# Side-chain packing between a minibinder and a helical Leifsonia protein

A site built from helices poses a problem of both shape and polarity. On this putative membrane-anchored protein from Leifsonia, aromatic and aliphatic side chains lie among charged ones, so a binder has to cover the nonpolar surface without stranding polar groups away from water. All structures and outcomes described here were predicted computationally, and none was tested by experiment.

Target sequence: MSDREEQLLALDRQIRDRESRTAEDLATIRVLSEQWASYAHVMRVHSERFEEAGVRLDAKNYFVQKGLAASRELDAYVSRLAGDHAELLDETERSLRSASEAELERLRREKADVSWG

Starting minibinder: MKKLKKFLKNIAKYDSYGYKYLMKKQIKYLKKYNKKNKKTMTEETKENLKYLLKLMKDQGSLIKAMVSDDDDDDDDDDIEEEIEEIIEEVEEEA

Co-folded model of the target and the binder:
């Protein structure tokens, strides 16, 4: 097998390996994004149920009112946390796609150069 | 893959301190409510209080599951245990 044929085979492997790693990483990001969205939804439902139950318990009691206020603070905190992670995952996805496109373009250009030369 | 997932979980763990503070705040106020009203609570009121405490326990478990890795923060376990103690106190006769 010629040196040129070995170089082309190696480049093909590198391209396929990069495509596979990118697909796996994007799938991981998608799963984590879905988990954060589901978590945020469940936590909001719990916060609403807590509010309803607190009002039913004793809406005008000082300690219940303070507990409801703390629950609202927790809901706001969880919403911010879920939003921050959603943004981080979006940024990570865009960075991953950009880096993958650049590397695959480089490898395909190198393969074309070896083929011609 | 494991590195990316662990990296993101570590960031979530770092953010977990706010939820612990707010959970302890909720626990404090409901515990005080129970102490102040234990002798006058109807059975319906006791059930409503236990339901609130169960919601808090579920909430704490959900946060722990989202931010925990392997070797978890012991503070999260303390919160769940504290809530269970209050539930038992509500169930105790005055």
């Amino acid at each position: 097998m010629s040196d040129r044929e070995e170089q082309l085979l190696a480049l093909d492997r590198q391209i396929r390996d990069r495509e596979s790693r990118t697909a796996e990483d994007l799938a991981t990001i998608r799963v984590l994004s879905e988990q954060w969205a589901s978590y945020a939804h469940v936590m909001r439902v719990h916060s609403e149920r807590f509010e309803e139950a607190g009002v039913r318990l004793d809406a005008k009691n000082y300690f219940v009112q303070k507990g409801l206020a703390a629950s609202r603070e927790l809901d706001a905190y969880v919403s911010r946390l879920a939003g921050d992670h959603a943004e981080l995952l979006d940024e990570t996805e865009r960075s991953l796609r950009s880096a993958s496109e650049a590397e695959l373009e480089r490898l395909r250009r190198e393969k074309a150069d070896v083929s011609w030369g | 893959m494991k590195k990316l997932k662990k990296f993101l979980k570590n960031i979530a763990k770092y953010d977990s301190y706010g939820y612990k503070y707010l959970m302890k705040k909720q626990i404090k106020y409901l515990k005080k409510y129970n102490k102040k009203n234990k002798k006058t609570m109807t059975e319906e009121t006791k059930e409503n209080l236990k339901y609130l405490l169960k919601l808090m326990k579920d909430q704490g478990s959900l946060i722990k599951a989202m931010v925990s890795d392997d070797d978890d923060d012991d503070d999260d376990d303390d919160i769940e245990e504290e809530i269970e103690e209050i539930i038992e106190e509500v169930e105790e006769e005055a």

The 94-residue binder met the target mainly through two helices. Each round made one mutation in the binder and compared the result with the baseline, the best design up to that point.

## The surface around target Phe50 and Phe63

The first round introduced Leu52Val in the binder's second helix, where leucine lay against target Phe50, Ala53, Gly54 and Leu57. The mutation was predicted to improve binding and became the baseline. Valine kept only Phe50 and Ala53, but binder Tyr33 gained a hydrogen bond to target Asp58 and binder Asn48 reached target Arg56. The shorter side chain may have let its neighbours settle differently.

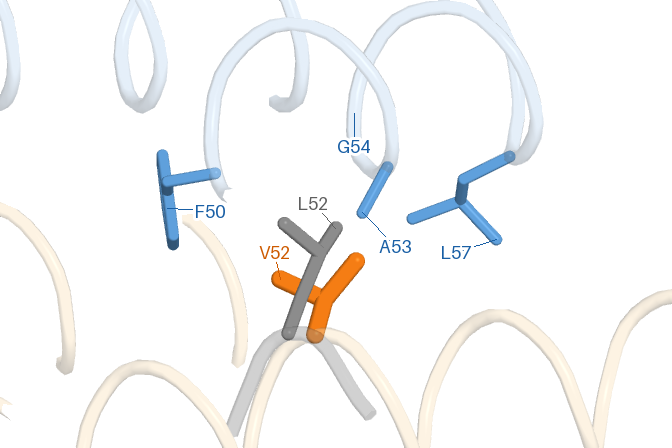
Leu52Val beside target Phe50, Ala53, Gly54 and Leu57, with the old side chain gray, the new one orange and target residues blue. Only one of the repeated predictions is pictured each time, with dashes for its possible hydrogen bonds; the text counts only contacts that most of the models share.

Tyr29Lys, in the first helix, replaced a ring that covered target Phe63, Lys66 and Gly67. This design ranked lower. Lysine reached the same residues, but presumably offered a poorer packing surface and brought positive charge near the target's lysine.

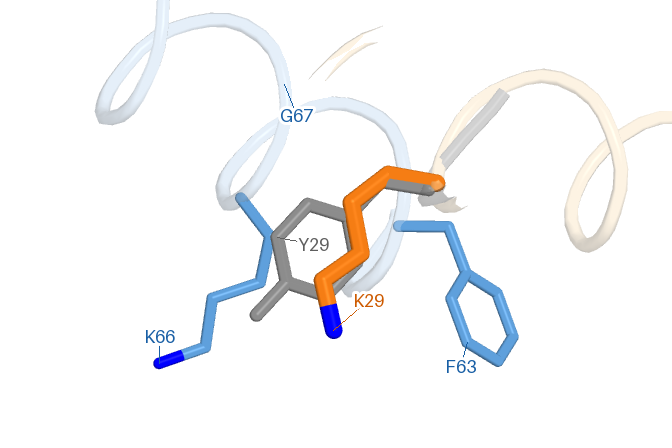
Tyr29Lys with target Phe63, Lys66 and Gly67.

A turn earlier in that helix, Gln26Val altered a residue resting on target Ala70 and Ser71. The ranking hardly moved. Valine retained both and added target Phe50, suggesting that the glutamine amide was dispensable.

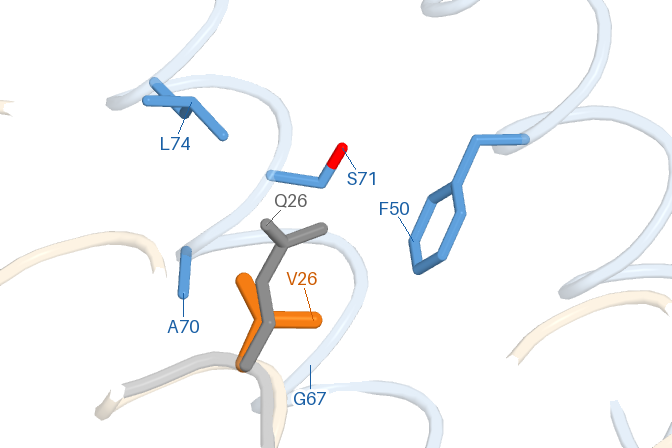
Gln26Val among target Phe50, Gly67, Ala70, Ser71 and Leu74.

Lys36Gln removed a charge from a first-helix residue that leaned on target Phe63. It was computed to be neutral. Glutamine kept that contact and formed a hydrogen bond to target Asn61, which may merely have replaced bonds to water.

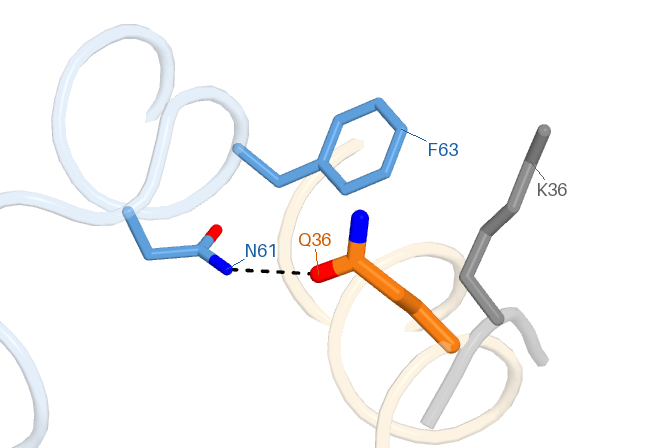
Lys36Gln near target Asn61 and Phe63.

## Along the length of both helices

Late in the second helix, Met66Ile changed a side chain touching target Gln35, Trp36 and Tyr39. The substitution was computed to be unfavorable. Isoleucine held the aromatic residues but lost Gln35, probably because it is shorter and less flexible than methionine.

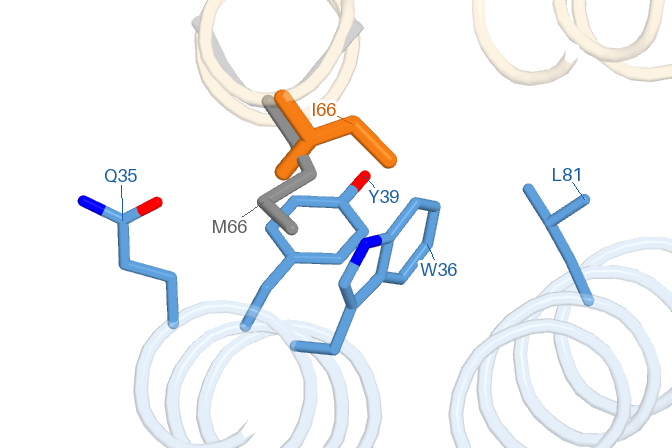
Met66Ile with target Gln35, Trp36, Tyr39 and Leu81.

With Gln26Leu, a larger hydrophobic residue took the glutamine's place against target Ala70 and Ser71. The design ranked about level with the baseline. Leucine additionally reached target Phe50 and Gly67, so here, as with valine, extra contact brought no predicted gain.

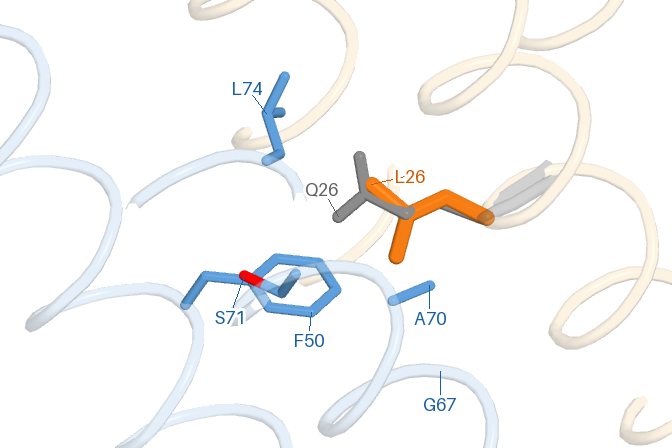
Gln26Leu among target Phe50, Gly67, Ala70, Ser71 and Leu74.

Met1Lys changed the binder's N-terminal residue, which only grazed target Asp25 and Thr28. It was predicted to impair binding. Lysine stayed equally marginal, and binder Asp15 lost its hydrogen bond to target His85. The local contacts did not explain the result.

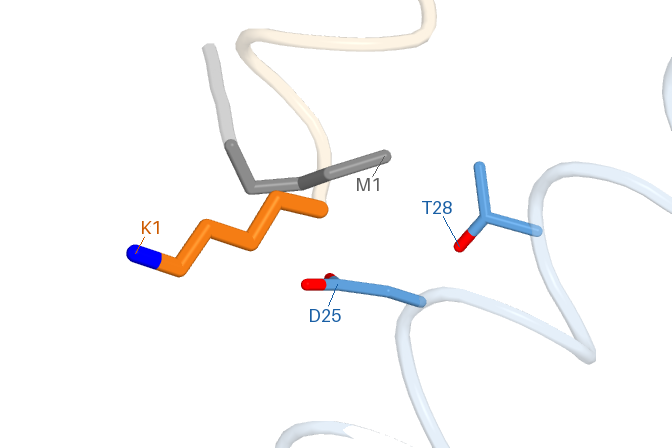
Met1Lys beside target Asp25 and Thr28.

Leu55Lys placed a charge in the second helix, where leucine sat against target Arg49 and Phe50. The design ranked far lower. Lysine left both for target His46, while binder Tyr33 lost its bond to target Asp58 and binder Asn48 lost target Arg56 and Leu57. Trading nonpolar packing for a cation near arginine probably displaced the binder.

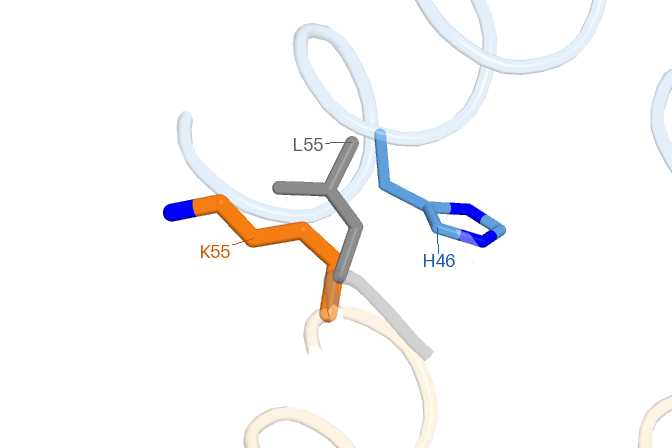
Leu55Lys near target His46, with the old binder superimposed on the new pose.

Met23Asn shortened a first-helix side chain that just brushed target Leu74. The computed effect was strongly unfavorable. Asparagine found no stable partner, and although binder Gln59 gained target His46, it lost Leu74, and binder Ile63 lost target Met43. Methionine may have supported the packing of the binder's helices, which asparagine, polar and a poor helix former, could not.

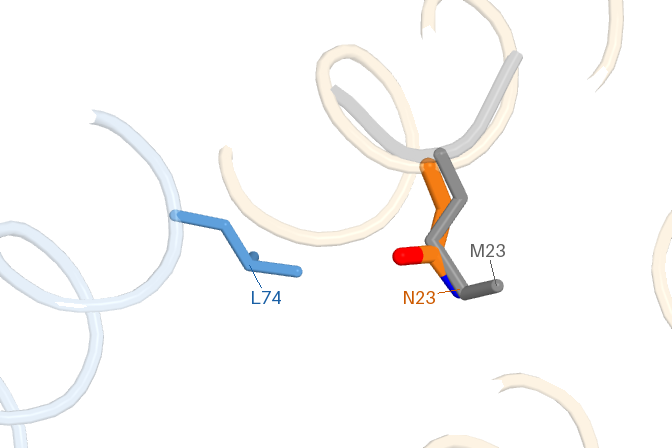
Met23Asn beside target Leu74.

## The patch around target Leu57

Early in the second helix, Asn48His replaced a residue touching target Arg56 and Leu57. A lower ranking followed. Histidine had the same partners, so the contacts gave no clear reason, although its rigid ring may have fitted awkwardly.

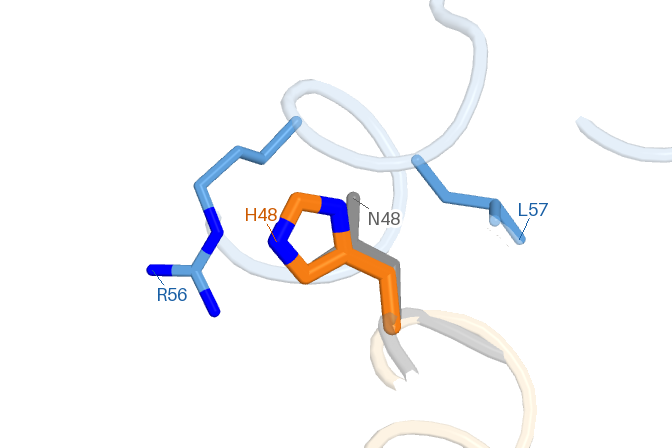
Asn48His with target Arg56 and Leu57.

Tyr33Leu removed a first-helix ring that spanned target Leu57, Asp58, Asn61 and Val64 and hydrogen-bonded to Asp58. The mutation was predicted to weaken binding. Leucine retained Leu57 alone, apparently lacking the reach and the hydroxyl that suited this partly polar patch.

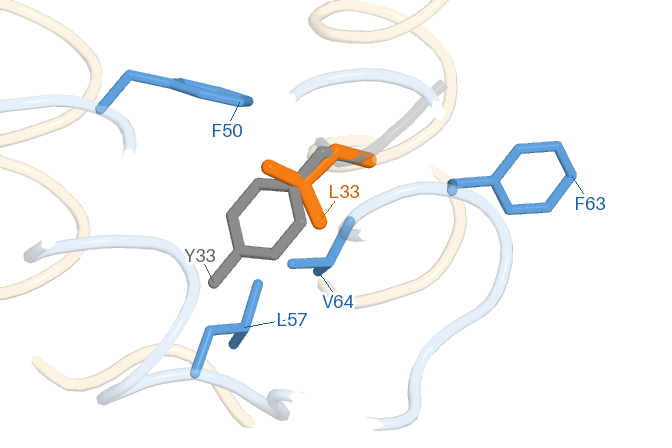
Tyr33Leu with target Phe50, Leu57, Phe63 and Val64, the old binder superimposed on the new pose.

Val52Met lengthened the side chain resting on target Phe50 and Ala53. It ranked higher and was carried forward as the baseline. Methionine regained target Gly54 and Leu57, and the backbone of binder Ser16 formed a hydrogen bond to target Tyr77, although binder Tyr33 lost its bond to target Asp58. Since the original leucine had the same partners, the advantage probably lay in how an unbranched, flexible chain fitted among them.

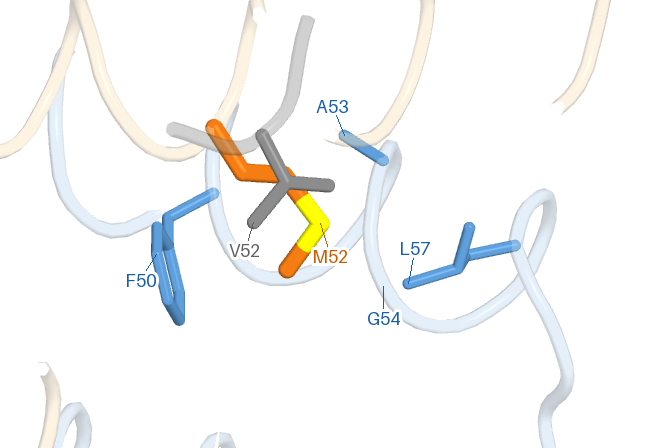
Val52Met against target Phe50, Ala53, Gly54 and Leu57.

## The second helix and the ends of the interface

Leu55Ile changed the branching of a residue that now touched target His46, Arg49 and Phe50. Predicted binding was essentially unchanged. Isoleucine preserved these contacts, suggesting that nonpolar character mattered more here than exact shape.

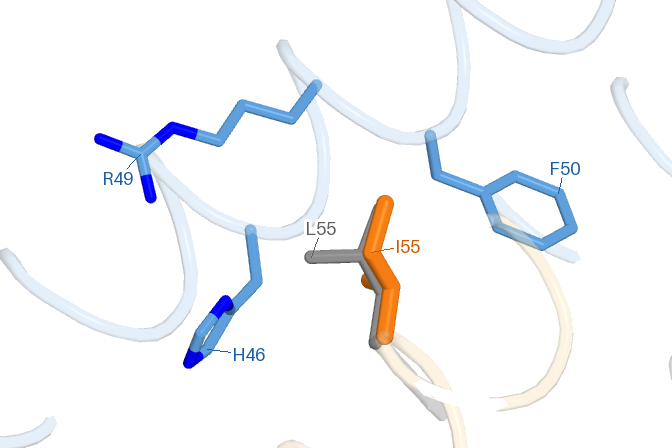
Leu55Ile with target His46, Arg49 and Phe50.

Met66Ile was then made in the new baseline, where methionine still met target Gln35, Trp36 and Tyr39. The design ranked lower, as before. Isoleucine again missed Gln35, reinforcing the inference that this position benefited from reach.

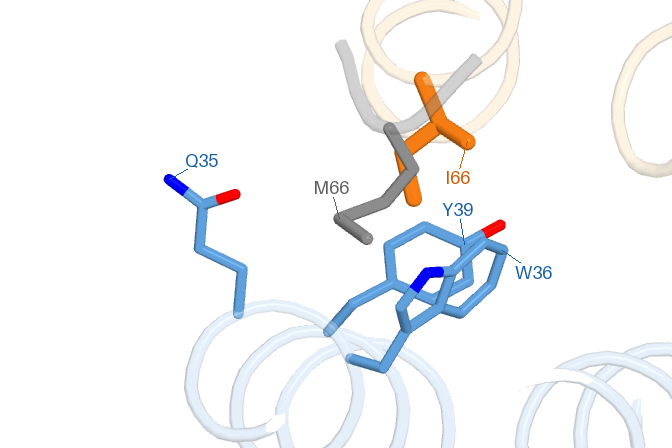
Met66Ile beside target Gln35, Trp36 and Tyr39.

Met52Trp put a large ring where methionine contacted target Phe50, Ala53, Gly54 and Leu57. This was computed to be unfavorable. Tryptophan added target Val64, Gly67 and Leu68, but binder Leu30 lost target Phe50, binder Leu55 lost target His46, and the bond from binder Ser16 to target Tyr77 disappeared. The ring probably crowded its neighbours.

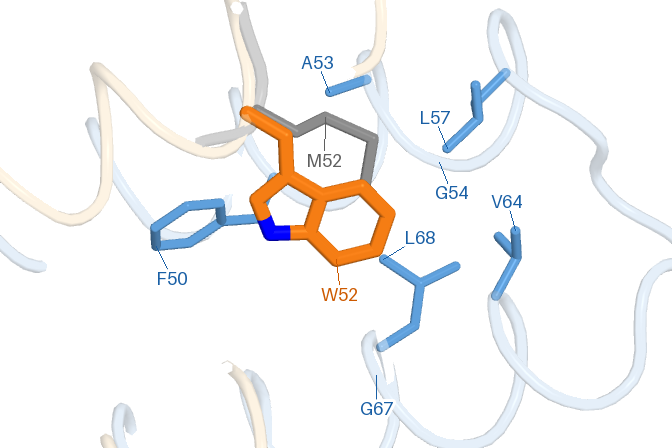
Met52Trp among target Phe50, Ala53, Gly54, Leu57, Val64, Gly67 and Leu68.

Near the start of the first helix, Lys5Phe replaced a residue lying on target Thr28. The model predicted impaired binding. Phenylalanine moved to target Leu32, which binder Leu8 no longer touched, so the ring may have displaced existing packing instead of adding to it.

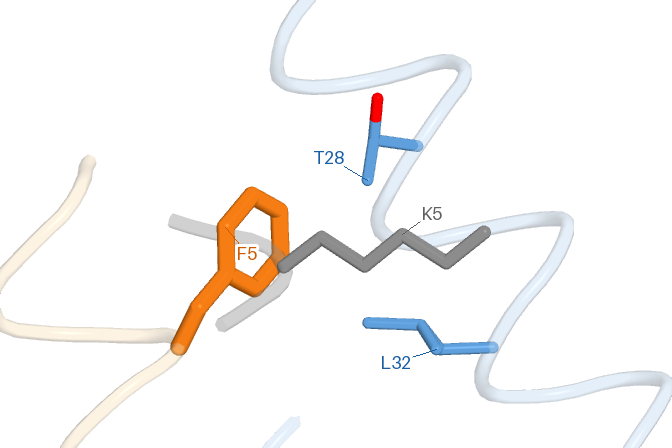
Lys5Phe near target Thr28 and Leu32.

Leu55Glu introduced a negative charge where leucine met target His46, Arg49 and Phe50. It ranked below the baseline. Glutamate hydrogen-bonded to His46 and stayed against Arg49 but, like lysine, gave up Phe50. Polar partners apparently could not compensate for losing the aromatic contact.

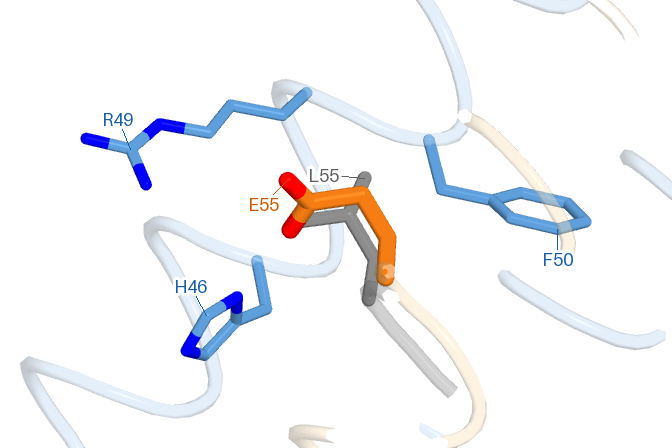
Leu55Glu with target His46, Arg49 and Phe50.

Asn48Ile replaced an amide that, in this baseline, touched target Ala53 and hydrogen-bonded to its backbone. The computed effect was negligible. Isoleucine lost the bond but lay against target Ala53, Arg56 and Leu57, perhaps an even exchange.

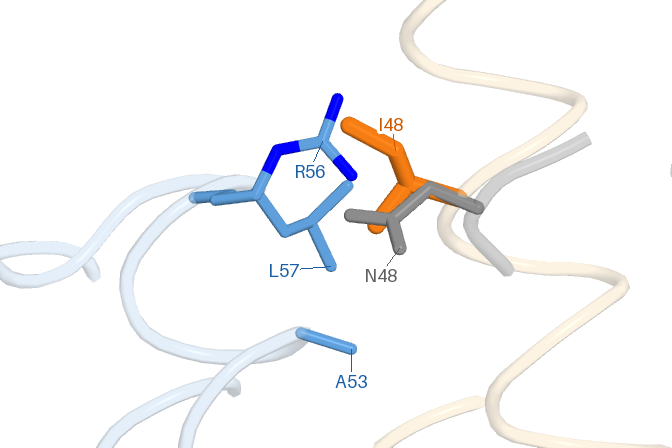
Asn48Ile beside target Ala53, Arg56 and Leu57.

Ile11Ser shrank a first-helix side chain in contact with target His85 and Leu88. The ranking stayed about the same. Serine made no lasting contact, and binder Leu4 and Leu8 also lost some packing, which suggested that this end of the interface tolerated loosening.

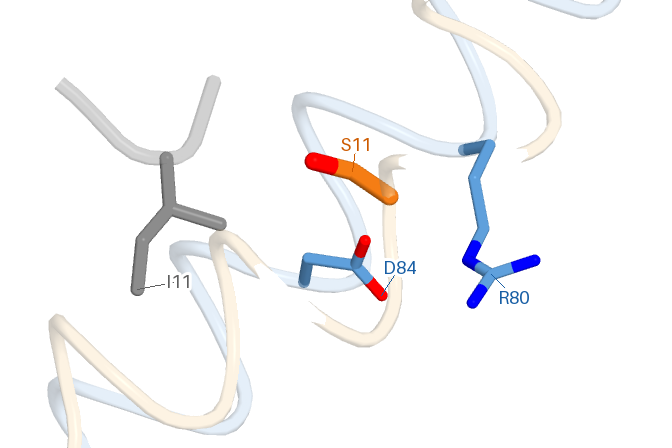
Ile11Ser with target Arg80 and Asp84, the old binder superimposed on the new pose.

## The interface as a whole

The best design emerged from Leu52Val followed by Val52Met, and so differed from the start only by Leu52Met. It ranked far higher than the starting design, and its interface was predicted with confidence.

Final minibinder: MKKLKKFLKNIAKYDSYGYKYLMKKQIKYLKKYNKKNKKTMTEETKENLKYMLKLMKDQGSLIKAMVSDDDDDDDDDDIEEEIEEIIEEVEEEA

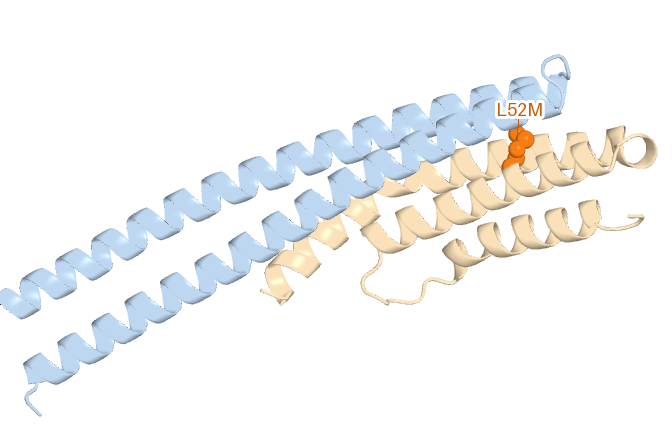
The final complex, with the target pale blue, the binder pale orange and the side chain that differs from the start as orange spheres.

The predictions favored nonpolar side chains of suitable size around target Phe50. At binder position 52, methionine was preferred to valine, leucine and the bulkier tryptophan, while position 55 accepted leucine or isoleucine but neither charged residue tried. On the first helix, the model favored Tyr29 over target Phe63 and Tyr33 across the patch from target Leu57 to Val64. Methionine was preferred at position 66, against target Trp36 and Tyr39, and at positions 1 and 23 despite little direct contact. Binder positions 11, 26 and 36 tolerated the substitutions tried, and position 48 accepted asparagine or isoleucine.

The predictions argued most strongly against lysine at position 55 and asparagine at 23, and also against new rings at 5, 48 and 52. They favored preserving the packing of neighbouring residues over simply adding contacts or hydrogen bonds.